The target is deoxyribose-phosphate aldolase from a Verrucomicrobiota bacterium.

Target sequence: MPYTPEAPLGSYIDHTNLRPNATAGDIEKLCTEAIEHQLFAVCLNGCWVQHAWNHLADTDISIATVVGFPLGASDSDSKRYETEVAVDNGANEIDMVMNLGGFIEGDHRYIVREIRDIIEGARRWAGESIIETGYFSDEQIVTA

Starting nanobody, numbered sequentially along its chain: EVQLVESGGGLVQAGGSLRLSCVASGITRRSILMAWYRQPPGNERDWVATILNGLTNAADSVKGRFTVSRDNAKNTLYLQMNSLEPEDTATYYCWDLYYDIWGQGTLVTVSS

Modelled complex:
Amino acid sequence: MPYTPEAPLGSYIDHTNLRPNATAGDIEKLCTEAIEHQLFAVCLNGCWVQHAWNHLADTDISIATVVGFPLGASDSDSKRYETEVAVDNGANEIDMVMNLGGFIEGDHRYIVREIRDIIEGARRWAGESIIETGYFSDEQIVTA
Amino acid sequence: EVQLVESGGGLVQAGGSLRLSCVASGITRRSILMAWYRQPPGNERDWVATILNGLTNAADSVKGRFTVSRDNAKNTLYLQMNSLEPEDTATYYCWDLYYDIWGQGTLVTVSS
Repeated sequence: MPYTPEAPLGSYIDHTNLRPNATAGDIEKLCTEAIEHQLFAVCLNGCWVQHAWNHLADTDISIATVVGFPLGASDSDSKRYETEVAVDNGANEIDMVMNLGGFIEGDHRYIVREIRDIIEGARRWAGESIIETGYFSDEQIVTA
Repeated sequence: EVQLVESGGGLVQAGGSLRLSCVASGITRRSILMAWYRQPPGNERDWVATILNGLTNAADSVKGRFTVSRDNAKNTLYLQMNSLEPEDTATYYCWDLYYDIWGQGTLVTVSS
């Protein structure tokens, strides 16, 4: 079994669908169950973030998604872009899979830069969405 | 507001041990990455050790001698420093990547 970090995902186990074969119906069921049981969050792949948002936007339920999942070995700029798209589509939380090889080799600067880029991408909406007083409500300022 | 407060520094003889603590307060989200840095007198701040979701790593110069750990229940980061050498003399700082904040530092002096 390849090494795969699973630690932060434990808090979402009952409300997570990260299967590559998940369908819209599976996601709708996940969201319906989260509403029914008043859960804190759902966790799903990035392609389902917008779909989940359509079901959960009027609720207090957070939408978490993964970035660089499952291997963590994609380019750090790709992970940043993935994050920005997810936030734009309604994600409230980003669970990035780190570059394990870089961490093992002690490339501390690379690992810190990668995580910082994800944090900045997750806050892009609040920091990059030039808040023009005449065009946006406070509800359009969404940050983690 | 989030604050980091280091403690545990002091004077120790070469070969000795110290355990540094960094207590975090005001945290609303679990820190993903925390690290220890040190600033030797007259020098730049250098990375010492990192904890990331339970995984740890340390700079080559301290690997095997220094161990970073975290007690999430107490919101406390630790640095266990063994086999201290005079070159380990520095002010040690705790850092949280998510909040981008530093503690005030705790001085460690290793005498020969």

All structures and effects on binding are computed estimates, untested by experiment.

According to the model, the nanobody replacements A35L, L55W and L97G together likely have little effect on binding. In CDR1, A35 only grazes target H108, whereas leucine rests against H108 and V112. In CDR2, W55 keeps the leucine's contacts with target M98 and F103 and adds Y3, L100 and Y135. In CDR3, G97 trades packing against target V112 and I115 for a backbone hydrogen bond to R116. The pose shifts, and binder Y37 and T50 lose their hydrogen bonds to target H108. Gains and losses may cancel, and the starting design remains the baseline.

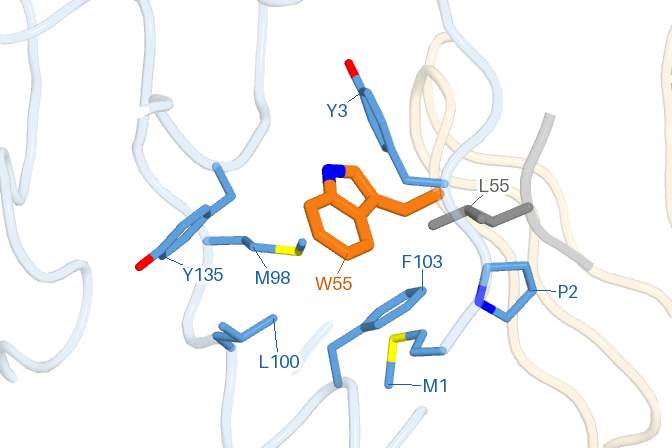
L55W near target Y3, M98, L100, F103 and Y135, with the old side chain gray, the new one orange and target residues blue. Each close-up shows one of several predicted models, with close polar atoms joined by dashes; the description keeps to bonds found in a majority of the models.

T56W is likely an improvement and becomes the baseline. Both threonine and tryptophan at this CDR2 position merely brush target F103, so direct contacts do not explain the gain. Elsewhere, binder R29 gains packing against target I130, and binder Y37 against target H108.

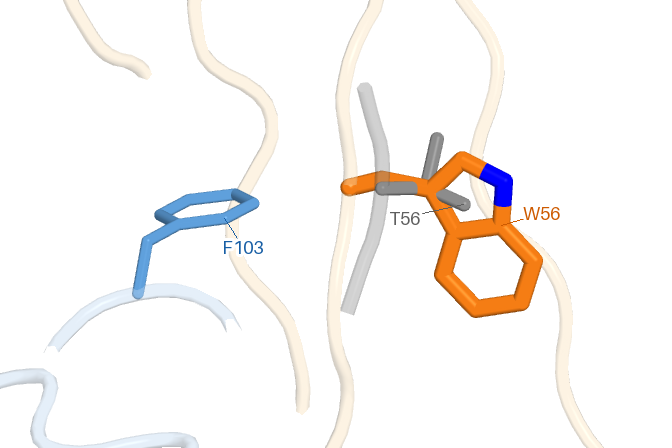
T56W beside target F103.

The design with N53T, L55W and Y98L is probably a worse binder and is set aside. In CDR2, N53 hydrogen-bonds to the backbone and side chain of target T133, while threonine instead meets F136 in a shifted pose. Binder W55 reaches target M1 and Y3 but leaves Y135, and L98 in CDR3 only skims target I119, where tyrosine sits closely. Any of these changes could contribute.

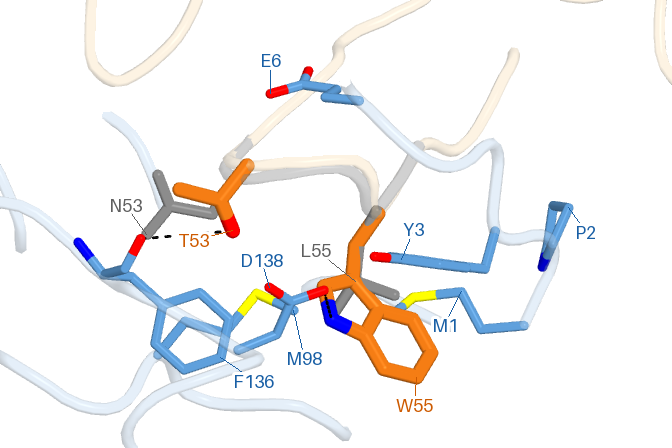
L55W and N53T near target M1, Y3, M98 and F136, with the old binder laid onto the new pose.

Variant N57S shows essentially no change in predicted affinity, and the baseline stands. The CDR2 asparagine hydrogen-bonds to the backbone of target F103 and I104. The shorter serine loses both bonds but still lies against F103, suggesting that they add little net stability.

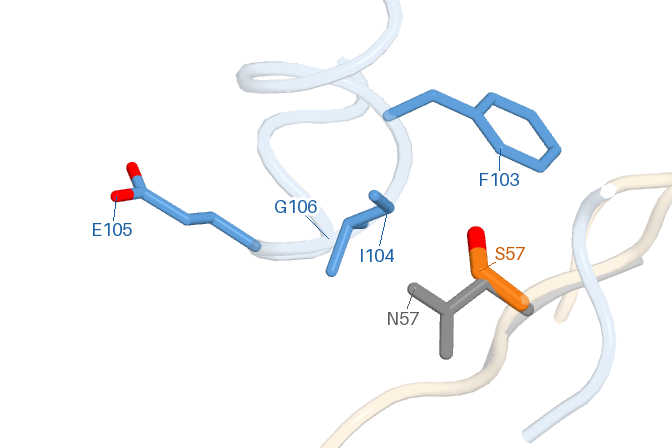
N57S with target F103, I104, E105 and G106.

For R30D, the predicted binding verdict is neutral, and arginine stays. The charge reversal in CDR1 removes a salt bridge to target E132 and leaves aspartate loosely near Y3, P5 and E6. Binder R29 also loses contact with target I130. The salt bridge appears dispensable, perhaps because water competes for both charges.

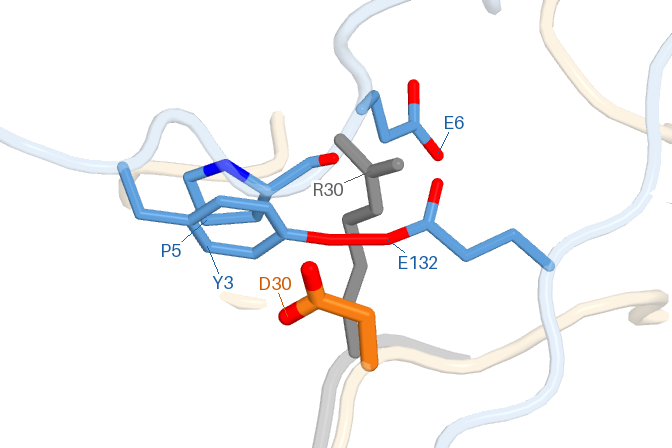
R30D with target Y3, P5, E6 and E132.

The model indicates that I32L likely diminishes binding, so it is dropped. In CDR1, isoleucine nestles among target I115, I119, I131 and T133, but leucine retains only T133. The pose shifts, and binder L33 parts from target V112. Since the two side chains are equal in size, branching near the backbone may matter for the fit.

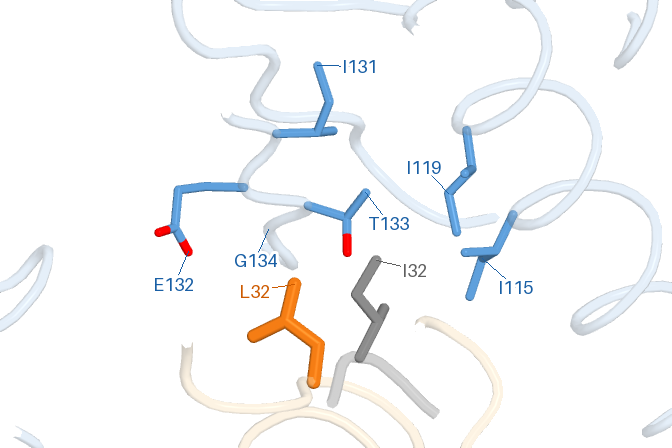
I32L with target I115, I119, I131 and T133.

N53H is likely a setback and is not kept. Like asparagine, histidine hydrogen-bonds to the backbone and side chain of target T133. It also bonds to the backbone of target G134 and presses against both residues. These added contacts do not explain the loss.

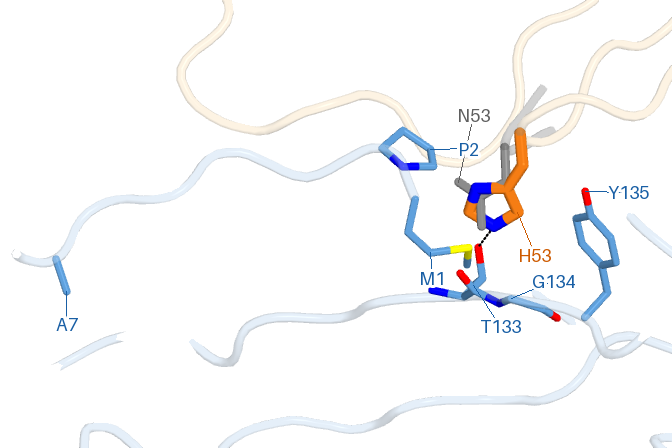
N53H with target T133, G134 and Y135.

N57T is probably a neutral change and leaves the baseline in place. Threonine keeps the packing and backbone hydrogen bond with target F103, loses the bond to I104 and touches G106. Binder L97 and Y98 lose contact with target V112 and I119, respectively. As with serine, position 57 seems to tolerate a small polar alternative.

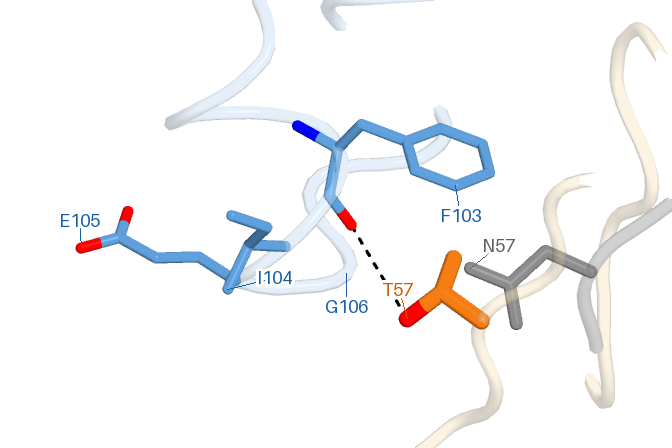
N57T with target F103, I104, E105 and G106.

The variant combining L55M, W56V and Y98H shows a large loss in predicted affinity and is discarded. In the baseline, binder L55 lies against target M98, F103 and Y135, binder W56 brushes target F103, and binder Y98 meets target I119. The variant cannot be placed reliably on the target, so its contacts are unknown and no single replacement can be blamed.

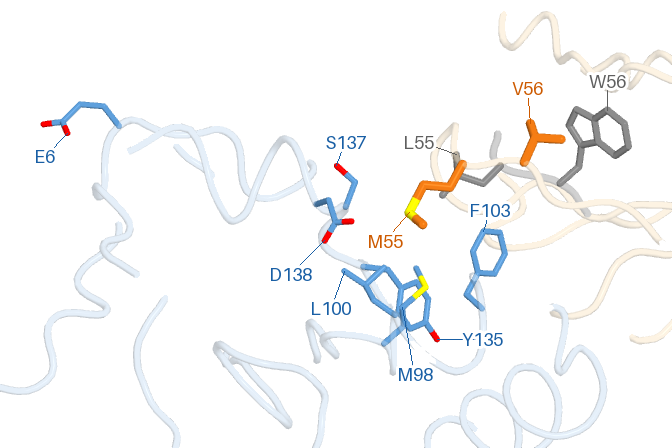
L55M and W56V near target M98, L100, F103 and Y135.

For L52V, the predicted binding verdict is favorable, and it joins T56W in the baseline. In CDR2, leucine contacts target M98, F103, I115 and T133, while valine keeps only M98 and F103. Binder L33 now reaches target I115. The smaller hydrophobic side chain may leave room for CDR1 to settle against the target helix.

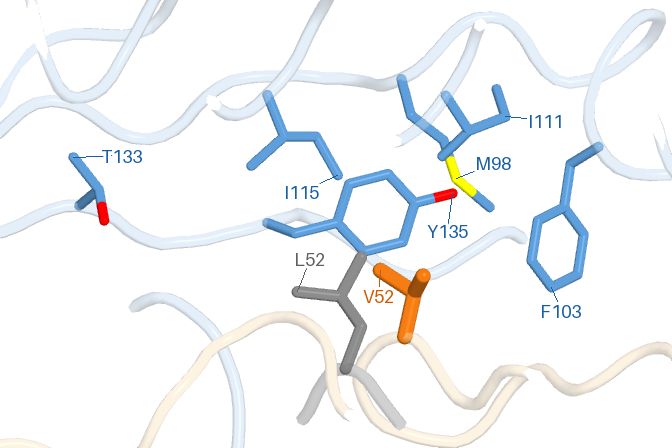
L52V with target M98, F103, I115 and T133.

From the modeling, V52F likely diminishes binding sharply, and valine stays. Phenylalanine retains target M98 and F103 and adds I115, but binder L33 loses its own contact with that residue. Binder L97 and Y98 also lose their packing against target R116 and I119, respectively. The order of valine, then leucine, then phenylalanine suggests that bulk here interferes with neighboring contacts.

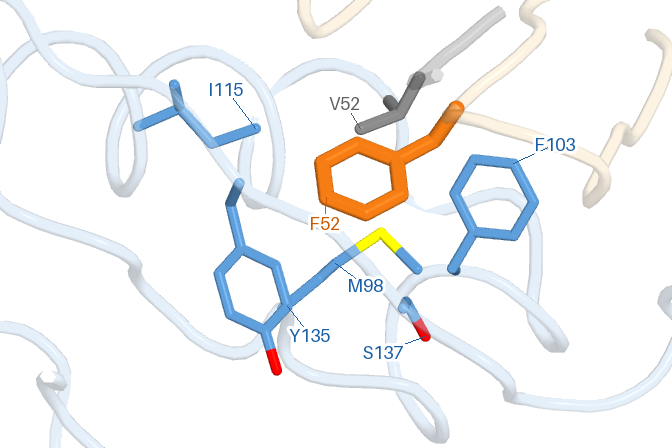
V52F with target M98, F103, I115 and Y135.

The combination of T50G, W95P and Y98F is likely a major setback and is not adopted. In the baseline, T50 in CDR2 hydrogen-bonds to target H108, W95 in CDR3 covers target V112, and binder Y98 lies along target I119 and R123, hydrogen-bonding to the latter. No dependable pose emerges for the variant. Glycine and phenylalanine lack the hydroxyl groups of their predecessors, and proline constrains the backbone, but these effects cannot be separated.

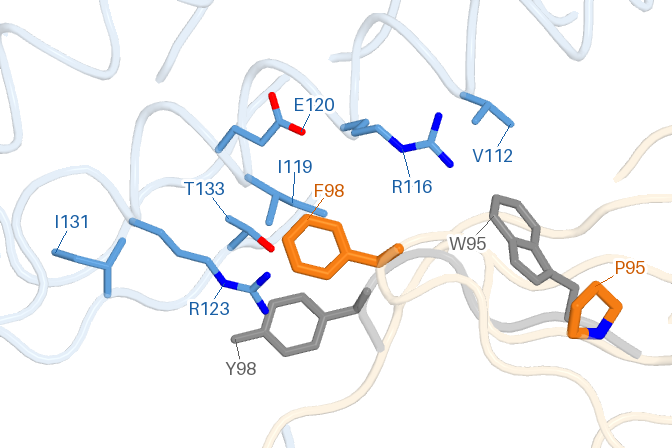
Y98F and W95P near target V112, R116, I119 and R123, with the variant laid onto the earlier design's pose.

T50W probably gives a much worse binder, so threonine is retained. Tryptophan spreads across target F103, G106, H108 and I111 but lacks threonine's hydrogen bond to H108. Framework W47 of the binder loses its bond to that histidine too, and binder L33 separates from target V112 and I115. A new salt bridge from binder D100 to target R116 does not compensate. The large ring plausibly crowds the polar contacts around the histidine.

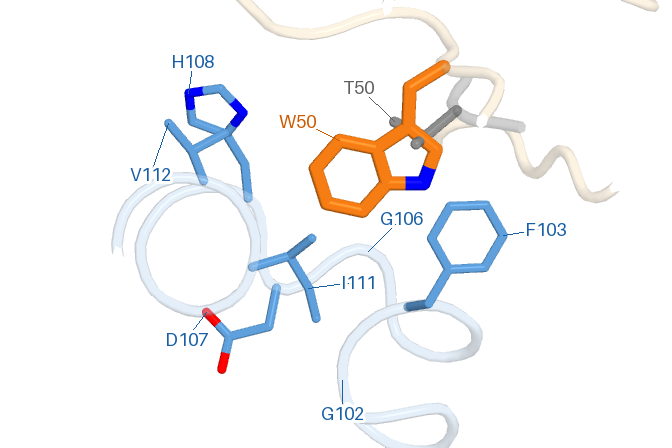
T50W with target F103, G106, H108 and I111.

Variant W95L shows a large loss in computed affinity and is discarded. Tryptophan rests against target V112, whereas the leucine design has no trustworthy placement. Hydrophobicity alone therefore seems insufficient, and the broad ring may supply either necessary surface or support for CDR3.

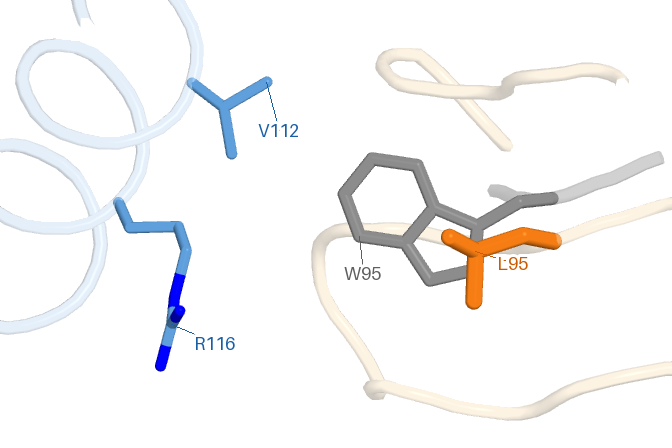
W95L with target V112 and R116.

For I32T, L33I and T50H together, the predicted verdict is unfavorable, and the baseline holds. Binder I32 touches target T133, while threonine hydrogen-bonds to its backbone and meets Y135. Isoleucine at binder position 33 keeps target I115 but loses V112. Binder H50 preserves a hydrogen bond to target H108 and adds packing with F103, which binder N57 loses. Binder L97 gains target I119. Poorer hydrophobic fit in CDR1 is one possible cause, though no replacement is isolated.

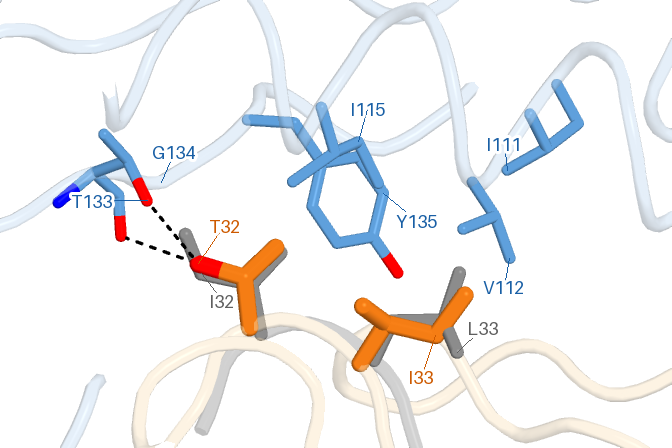
I32T and L33I with target V112, I115, T133 and Y135.

According to the model, T28D, R29F and D100E together likely enhance binding, and all enter the baseline. In CDR1, neither residue at position 28 makes lasting target contact, and F29 gives up arginine's salt bridge to target E132 and hydrogen bond to the T133 backbone. In CDR3, D100 only approaches target R116, whereas the longer glutamate forms a salt bridge with it. Binder I32 also gains contact with target I115 and I119. The new bridge and packing may both help, but the credit belongs to the set.

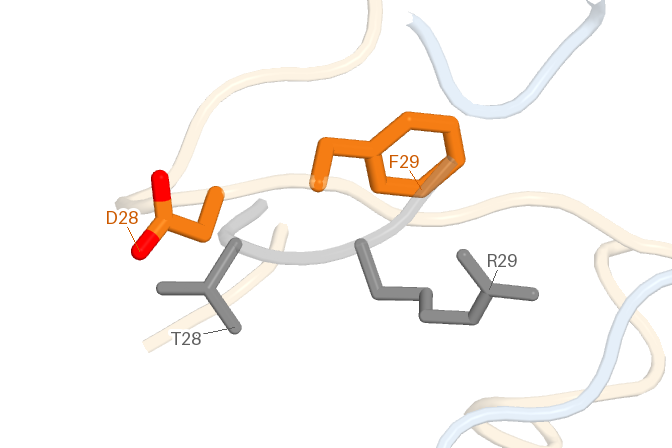
R29F and T28D, with the old binder laid onto the new pose and no target residue close enough to draw.

The combination of R30Y, L55F and E100Q is likely a setback and is not kept. Binder position 30 stays peripheral, with arginine grazing target I130 and I131 and tyrosine grazing E132. Binder F55 adds target Y135 to leucine's contact with F103. Uncharged Q100 loses the salt bridge to target R116 and finds no stable partner, a plausible cause that is not tested alone.

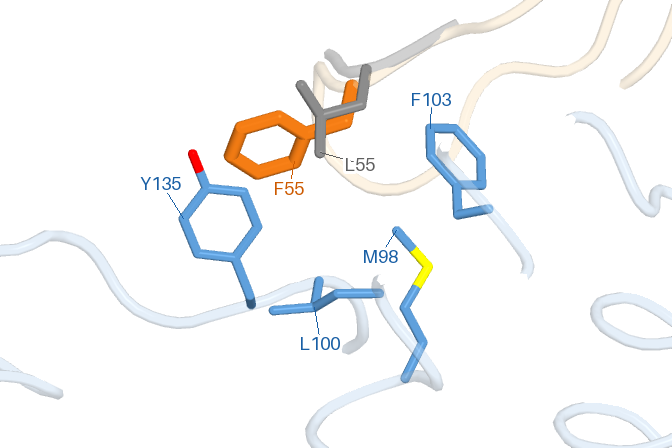
L55F with target M98, L100, F103 and Y135.

The best design overall carries T28D, R29F, L52V, T56W and D100E. It is predicted to bind far better than the starting nanobody, and its interface is modeled with confidence.

Final sequence: EVQLVESGGGLVQAGGSLRLSCVASGIDFRSILMAWYRQPPGNERDWVATIVNGLWNAADSVKGRFTVSRDNAKNTLYLQMNSLEPEDTATYYCWDLYYEIWGQGTLVTVSS

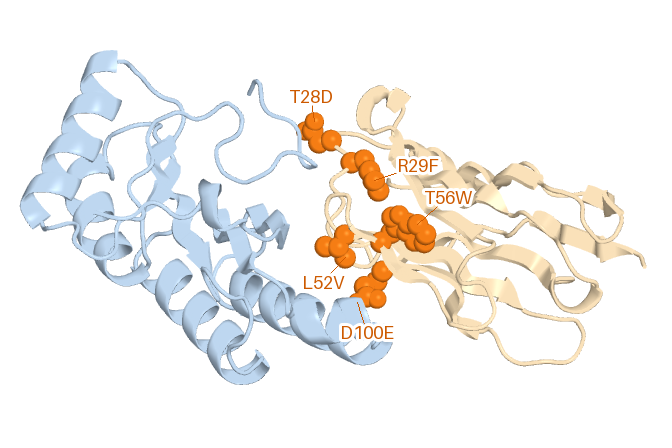
The final complex, with the target pale blue, the binder pale orange and side chains that differ from the start as orange spheres.

The predictions favor a binder that covers the target's helical residues V112, I115 and I119 with well-fitted hydrophobic side chains. Binder I32, L33, W95, L97 and Y98 supply this surface, and leucine is a poor substitute at either 32 or 95. Beside target M98 and F103, a compact valine is preferred at binder position 52, accompanied by L55. Target H108 is held by hydrogen bonds from binder Y37, W47 and T50. Tryptophan is favored at binder position 56 for reasons the contacts leave unclear, and glutamate at 100, paired with target R116, is favored in combination with binder D28 and F29.

Binder position 57 tolerates small polar residues, and position 30 tolerates a charge reversal. The predictions argue against large aromatic residues at 50 and 52 and against histidine at 53. Each touches more of the target yet lowers predicted affinity, so a side chain is best judged by how the whole interface fits around it.